# Fitting a nanobody to an ArsR/SmtB transcription factor

An oily patch bordered by charged and polar groups asks two things of a binder: cover the hydrocarbon, and compensate any polar group that loses its water along the way. That was the problem posed by this site on an ArsR/SmtB family transcription factor from an unclassified Streptomyces, where leucines lay close to arginines, a glutamine and a serine.

Target sequence, possibly one domain of the protein: MKVQVASVGAAEVDRAVAVLRAAADPTRYRLLCLLDGQELPVSALAGLLGAQVAAVSQHLARLRKLGLVRARREGTRVYYRTGPAGIRRLLEDAALLADACEEGGHDVDPASSGRYA

Starting nanobody (VHH): QVQLVESGGGLVQPGGSLRLSCAASGFTFRLLAMGWYRQAPGKQRELVARFFTVGLTEYADSVKGRFTISGDNAKNTVYLQMNSLKPEDTAVYYCNAIFFDPDSDDGLSEYWGQGTQVTVSS

Residues are numbered sequentially along each chain, not by an antibody scheme. All structures and outcomes here were computed, and none was measured at the bench.

In the starting model, the nanobody's CDR1 and CDR2 lay against the target's Cys33, Leu34, Leu40 and Leu48, while CDR3 reached toward Ser43, Arg77 and Tyr79. At each step, a script changed the best design so far, called the reference, and the variant was compared with it.

## Step 1: L32R/L108R

With L32R/L108R, predicted affinity fell sharply. The binder's Leu32, in CDR1, had rested on target Leu40 and Leu48, and its Leu108, in CDR3, on target Ala44, Gly47 and Leu48. The variant could not be placed reliably. Both changes brought charge to a nonpolar surface, a likely cost, though their shares could not be separated.

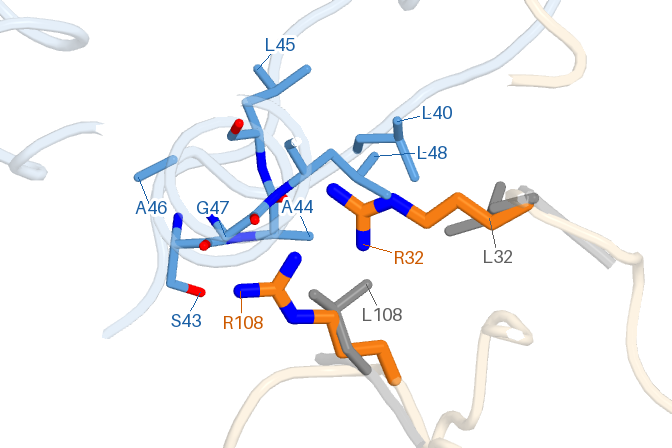
L32R/L108R overlaid on the reference pose near target Leu40, Ala44 and Leu48, with old side chains gray, new ones orange and target residues blue. Only one of the repeated predictions is pictured each time, with dashes for its possible hydrogen bonds; the discussion ignores those that don't recur across predictions.

## Step 2: R30S/D105H

The R30S/D105H variant was expected to be a much weaker binder, and its position on the target was uncertain. The binder's Arg30, in CDR1, had hydrogen-bonded to target Gln38 and the backbone of Glu39, which serine was probably too short to reach. Binder Asp105, in CDR3, had held target Arg77 through its backbone, leaving histidine's effect harder to read.

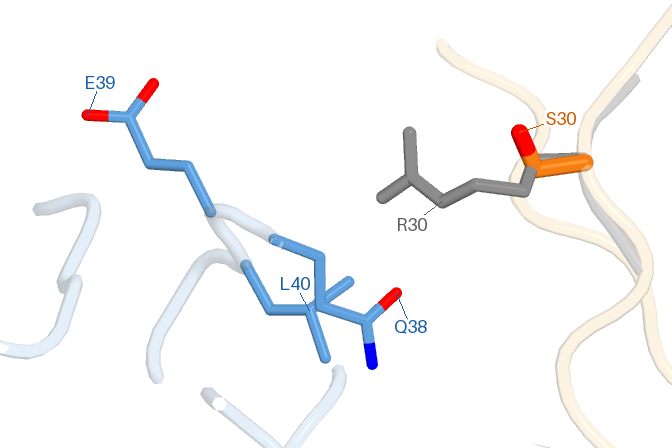
R30S laid onto the reference pose beside target Gln38, Glu39 and Leu40.

## Step 3: V54S/D106S

Computed binding went down with V54S/D106S, and no dependable pose emerged. The binder's Val54, in CDR2, had covered target Cys33 and Leu34, where a small hydroxyl seemed a poor substitute for hydrocarbon. Binder Asp106 had used its backbone to bond with target Ser43 and Ala44, so any cost there may have come through loop shape.

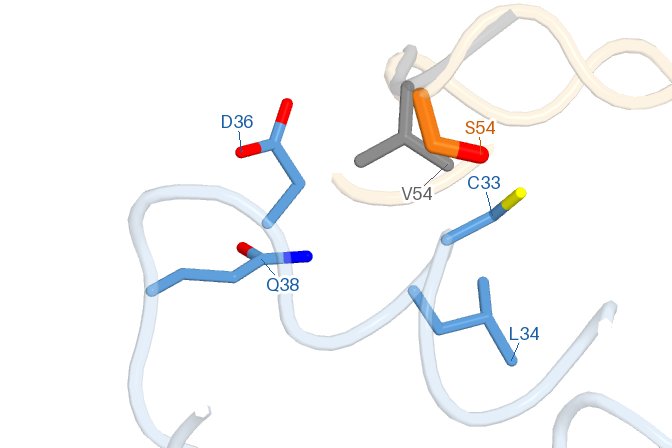
V54S superimposed on the reference pose near target Cys33 and Leu34.

## Step 4: R30Q/D105L

R30Q/D105L left predicted affinity about level, and the starting design remained the reference. Binder Gln30 kept the hydrogen bond to target Gln38 but lost the one to Glu39. Binder Leu105 retained the backbone bond to target Arg77, and the backbone of binder Val54 gained one to target Arg88. Neither original charge appeared essential in this combination.

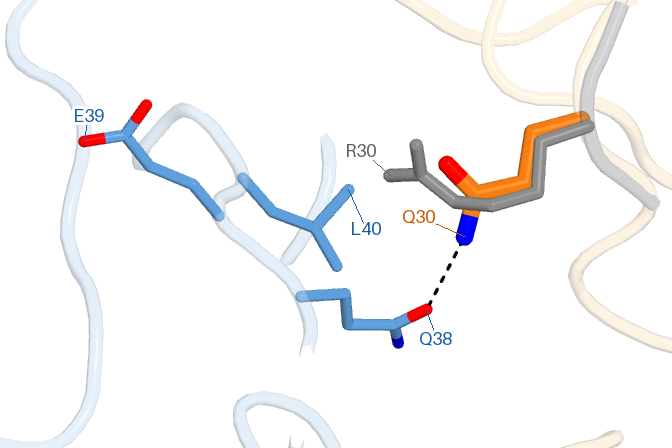
R30Q next to target Gln38, Glu39 and Leu40.

## Step 5: R50F/S104W

The R50F/S104W variant was predicted to bind far more weakly. In the binder, CDR2's Arg50 had only grazed target Leu48, and CDR3's Ser104 had made a backbone hydrogen bond to target Arg77. The two aromatic rings may have disturbed their loops, but with no trustworthy placement, the contacts offered little explanation.

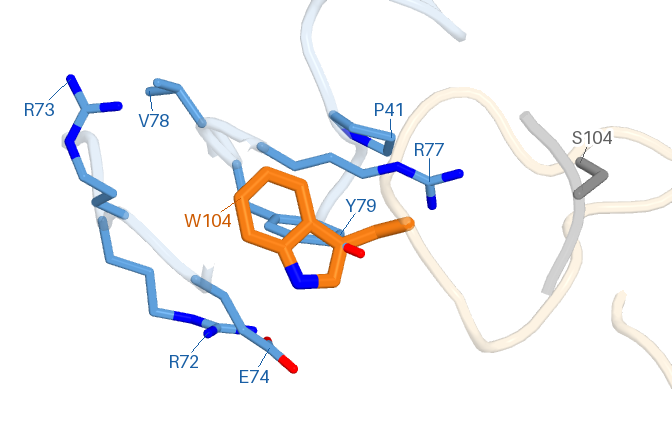
S104W overlaid on the reference pose near target Pro41, Arg77 and Tyr79.

## Step 6: V54W/I98W

V54W/I98W sent computed binding steeply down and left the pose unresolved. Binder Val54 had sat against target Cys33 and Leu34, and binder Ile98, in CDR3, against target Leu48. Tryptophan kept both positions hydrophobic but was much bulkier, suggesting that at least one lacked the room.

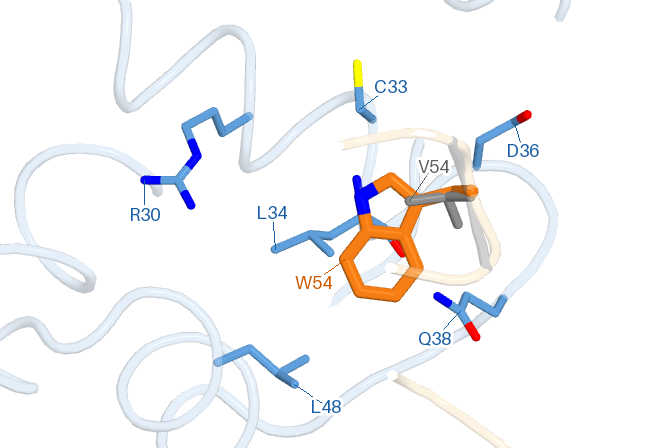
V54W placed on the reference pose among target Cys33, Leu34 and Leu48.

## Step 7: V54R/L108I

Predicted affinity dropped far below the reference with V54R/L108I, and the model found no convincing arrangement. Arginine put a long, charged chain where the binder's valine had met target Cys33 and Leu34. Isoleucine was a milder change, though its branching might have altered the binder's fit on target Ala44, Gly47 and Leu48.

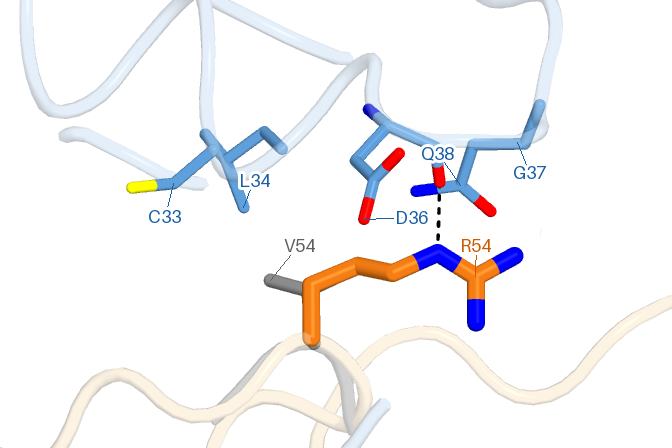
V54R near target Cys33, Leu34 and Asp36.

## Step 8: F100M/S104E

The F100M/S104E variant was expected to be a weaker binder. In the binder's CDR3, Phe100 had lain against target Leu40, Pro41 and Tyr79, while Met100 missed the proline. Binder Glu104 kept the backbone bond to target Arg77 without adding a salt bridge. The missing contact hinted that a flat ring suited this surface better than a flexible chain.

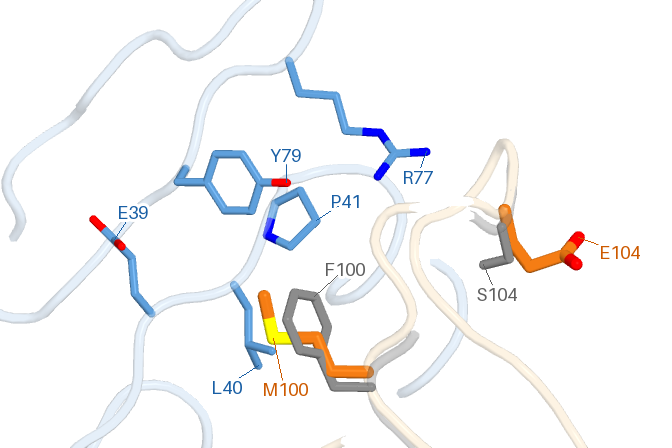
F100M/S104E with target Leu40, Pro41, Arg77 and Tyr79.

## Step 9: R30L/S104W

With R30L/S104W, computed binding went down heavily, and the docking was unreliable. Leucine could not reproduce the side-chain hydrogen bonds from binder Arg30 to target Gln38 and Glu39. However, tryptophan at binder position 104, beside target Arg77, had also appeared in step 5, so the leucine could not be singled out.

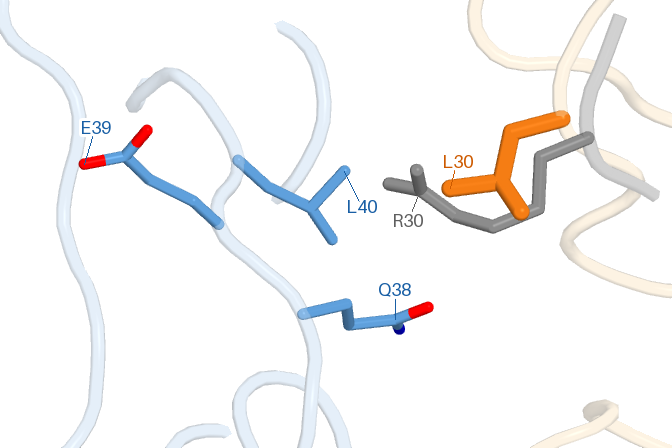
R30L alongside target Gln38, Glu39 and Leu40.

## Step 10: P102I/G107L

The P102I/G107L variant was predicted to bind more weakly. Binder Pro102 had made a backbone bond to target Arg77, whereas Ile102 merely brushed Arg77 and Tyr79. Binder Leu107 settled against target Pro41 and Arg77, where glycine had made little contact.

Elsewhere, the binder's Phe100 lost target Tyr79, and its Ser104 and Asp106 lost their backbone bonds to target Arg77 and Ser43, respectively. Removing a rigid proline or a flexible glycine may have reshaped CDR3.

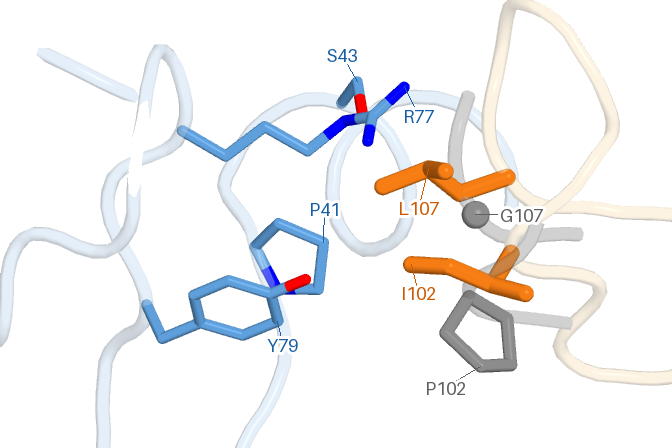
P102I/G107L beside target Pro41, Ser43, Arg77 and Tyr79.

## Step 11: L32K/L56Q

L32K/L56Q brought a large fall in predicted affinity, with no well-defined complex. Binder Leu32 had covered target Leu40 and Leu48, and binder Leu56, in CDR2, had leaned on the target's Arg30, Cys33 and Leu34. Burying polar replacements on these surfaces probably cost hydration with little in return.

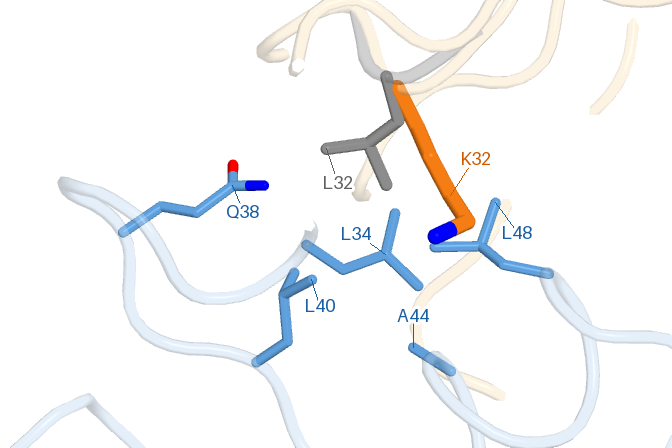
L32K overlaid on the reference pose near target Leu34, Leu40 and Leu48.

## Step 12: S104R/L108F

The S104R/L108F variant was expected to be a far weaker binder, and its orientation was unsettled. Where binder Ser104 had bonded to target Arg77, a second arginine risked repulsion. Phenylalanine may also have fitted poorly where binder Leu108 had lain on the helix bearing target Ala44, Gly47 and Leu48.

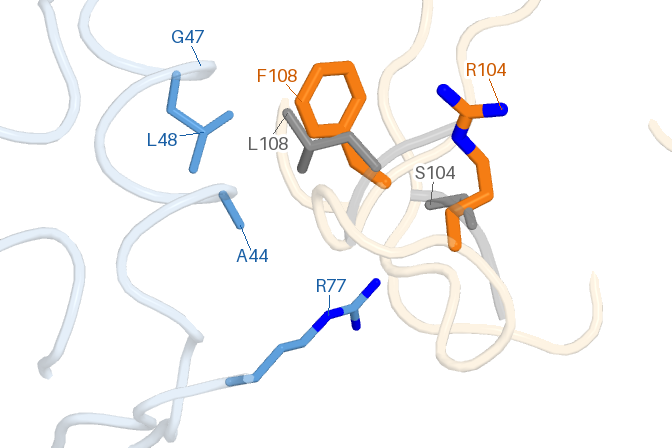
S104R/L108F laid onto the reference pose with target Ala44, Gly47, Leu48 and Arg77.

## Step 13: L56E/G107M

Computed binding went down sharply with L56E/G107M, leaving no credible pose. Glutamate might have paired with the target's Arg30, but it also brought charge to target Cys33 and Leu34, which binder Leu56 had covered. Methionine added bulk where binder Gly107 had skimmed target Ser43, Ala44 and Arg77. Either could have been responsible.

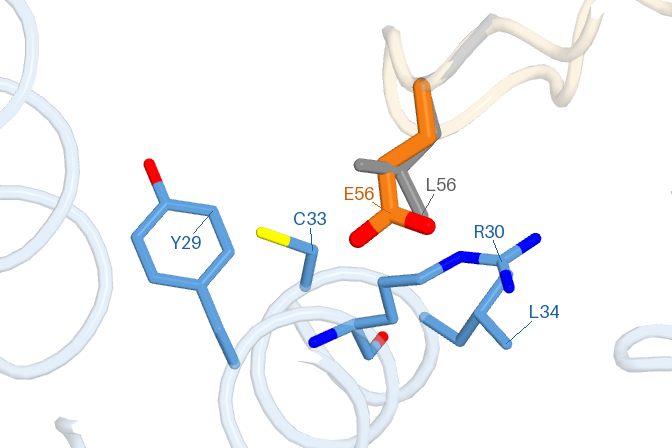
L56E superimposed on the reference pose near target Arg30, Cys33 and Leu34.

## Step 14: V54F/L108F

The V54F/L108F variant was predicted to bind much more weakly and could not be docked with confidence. Rings replaced binder Val54, on target Cys33 and Leu34, and binder Leu108, on target Ala44, Gly47 and Leu48. With steps 3, 6 and 7, this suggested that position 54 needed to be both small and nonpolar, although each test included a second change.

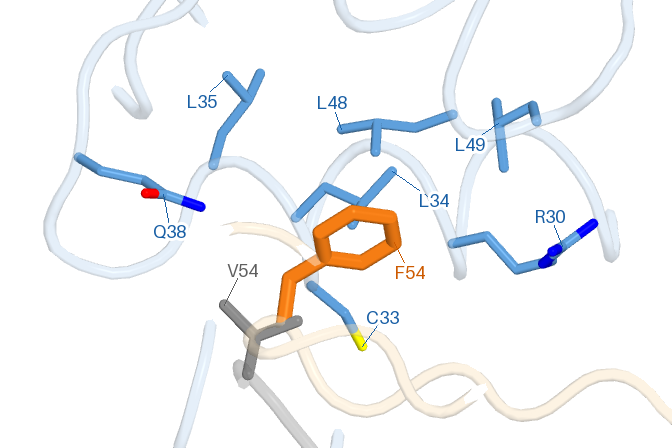
V54F placed on the reference pose near target Cys33, Leu34 and Leu48.

## Step 15: E58D/F100Y

With E58D/F100Y, predicted affinity rose, and the variant became the reference. The binder's Glu58, in CDR2, had scarcely reached the target's Arg30 and Leu48, while the shorter Asp58 formed a salt bridge with that arginine. Binder Tyr100 kept its ring on target Leu40 and Pro41 but no longer packed against Tyr79. The new charge pair seemed the likelier source of the gain, though it was not tested alone.

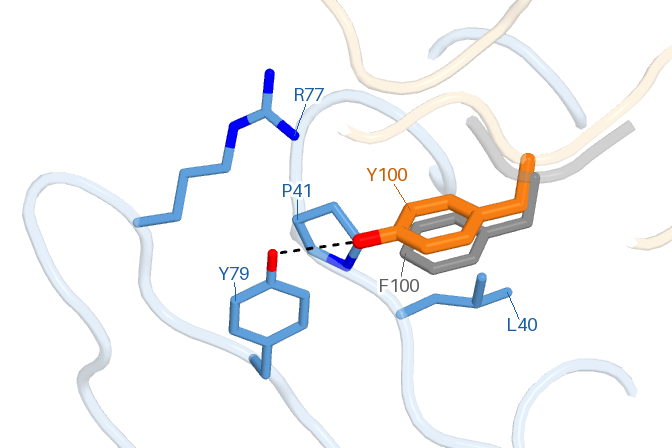
F100Y with target Leu40, Pro41, Arg77 and Tyr79.

## Step 16: L32Q/D58P

L32Q/D58P was expected to yield a much weaker binder than the new reference, and its placement was doubtful. Proline removed the carboxylate that had paired with the target's Arg30 and may have strained CDR2. Glutamine, like arginine and lysine before it, put a polar group where binder Leu32 had met target Leu40 and Leu48.

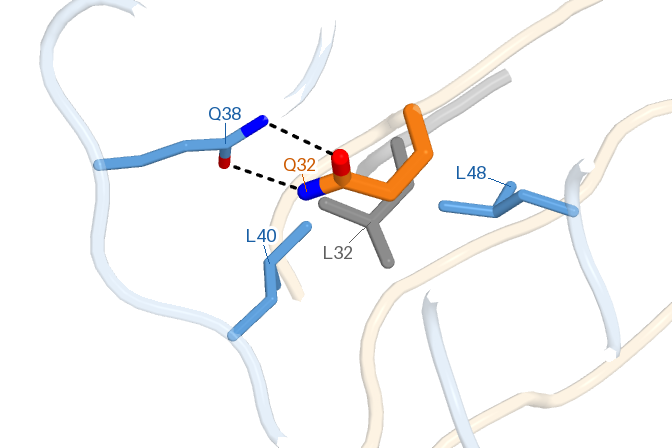
L32Q near target Gln38, Leu40 and Leu48.

## Step 17: G107D/E110Q

Computed binding went up with G107D/E110Q, and both changes were carried forward. Where glycine had hardly engaged, binder Asp107 touched target Pro41, hydrogen-bonded to Ser43 and formed a salt bridge with Arg77. Binder position 110 had no lasting target contact before or after.

The binder's Ser104 lost its backbone bond to target Arg77, and its Asp106 lost those to Ser43 and Ala44. The new contacts plausibly outweighed these losses, though removing the charge at 110 may have contributed.

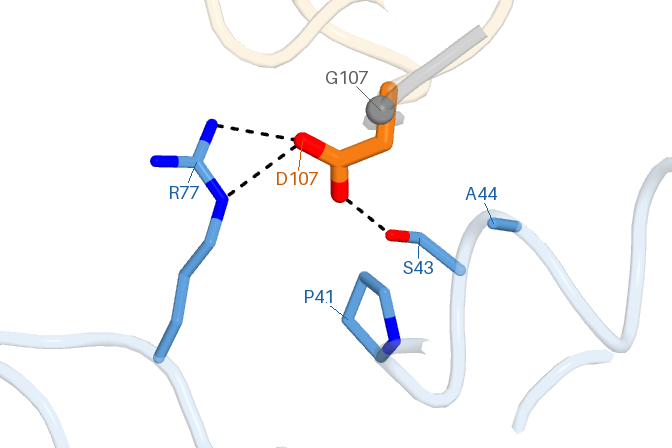
G107D among target Pro41, Ser43, Ala44 and Arg77.

## Step 18: Y100F/D107T

The Y100F/D107T variant was predicted to bind more tightly and became the reference. Binder Tyr100 had by then acquired a hydrogen bond to target Tyr79. The restored phenylalanine traded it for packing and stayed on Leu40 and Pro41.

Binder Thr107 gave up the salt bridge but lay against target Pro41 and Arg77, hydrogen-bonding to Ser43 and the backbone of Ala44. The backbones of binder Ser104 and Asp106 regained their bonds to target Arg77 and Ser43, respectively. Threonine's methyl and hydroxyl appeared to suit this mixed surface, although the two changes could not be credited separately.

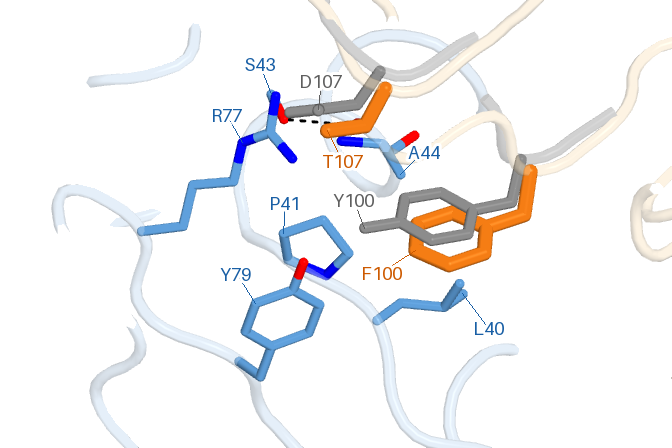
Y100F/D107T with target Leu40, Pro41, Ser43, Ala44, Arg77 and Tyr79.

## What this target wants

The best design came from step 18 and differed from the start by E58D/G107T/E110Q. It was predicted to bind far more tightly than the starting nanobody, with a confidently modelled interface.

Final sequence: QVQLVESGGGLVQPGGSLRLSCAASGFTFRLLAMGWYRQAPGKQRELVARFFTVGLTDYADSVKGRFTISGDNAKNTVYLQMNSLKPEDTAVYYCNAIFFDPDSDDTLSQYWGQGTQVTVSS

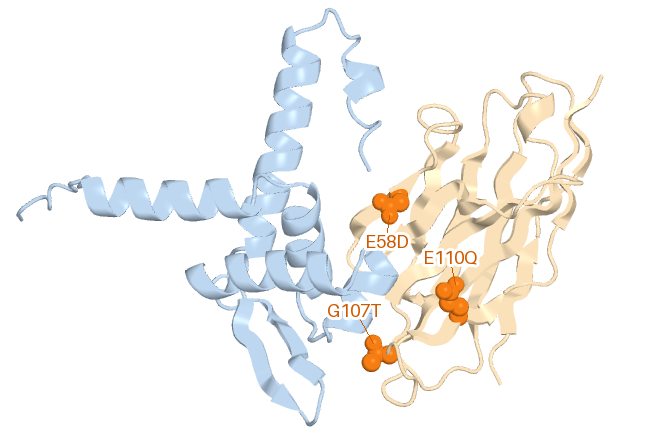
The final complex, with the target pale blue, the binder pale orange and side chains that differ from the start as orange spheres.

Because changes always came in pairs, the preferences of single positions remain inferences. The predictions favored a hydrophobic core, with the binder's Leu32, Phe52, Val54, Leu56 and Ile98 covering target Cys33, Leu34, Leu40 and Leu48. Binder Leu108 rested on target Ala44 and Gly47, and a phenylalanine at binder position 100 spanned target Leu40, Pro41 and Tyr79.

Around that core, they favored well-placed polar groups on the binder: a long hydrogen-bond donor at 30 for target Gln38, an aspartate at 58 for the target's Arg30, and a short polar side chain at 107, preferably threonine, for target Ser43 and Ala44. They also favored a CDR3 shape that presented the backbone of binder positions 102, 104 and 106 to target Arg77 and Ser43.

The predictions argued against polar or charged side chains at binder positions 32, 54 and 56, larger ones at 54, 98 and 108, tryptophan or arginine at 104, and long hydrophobic chains at 107.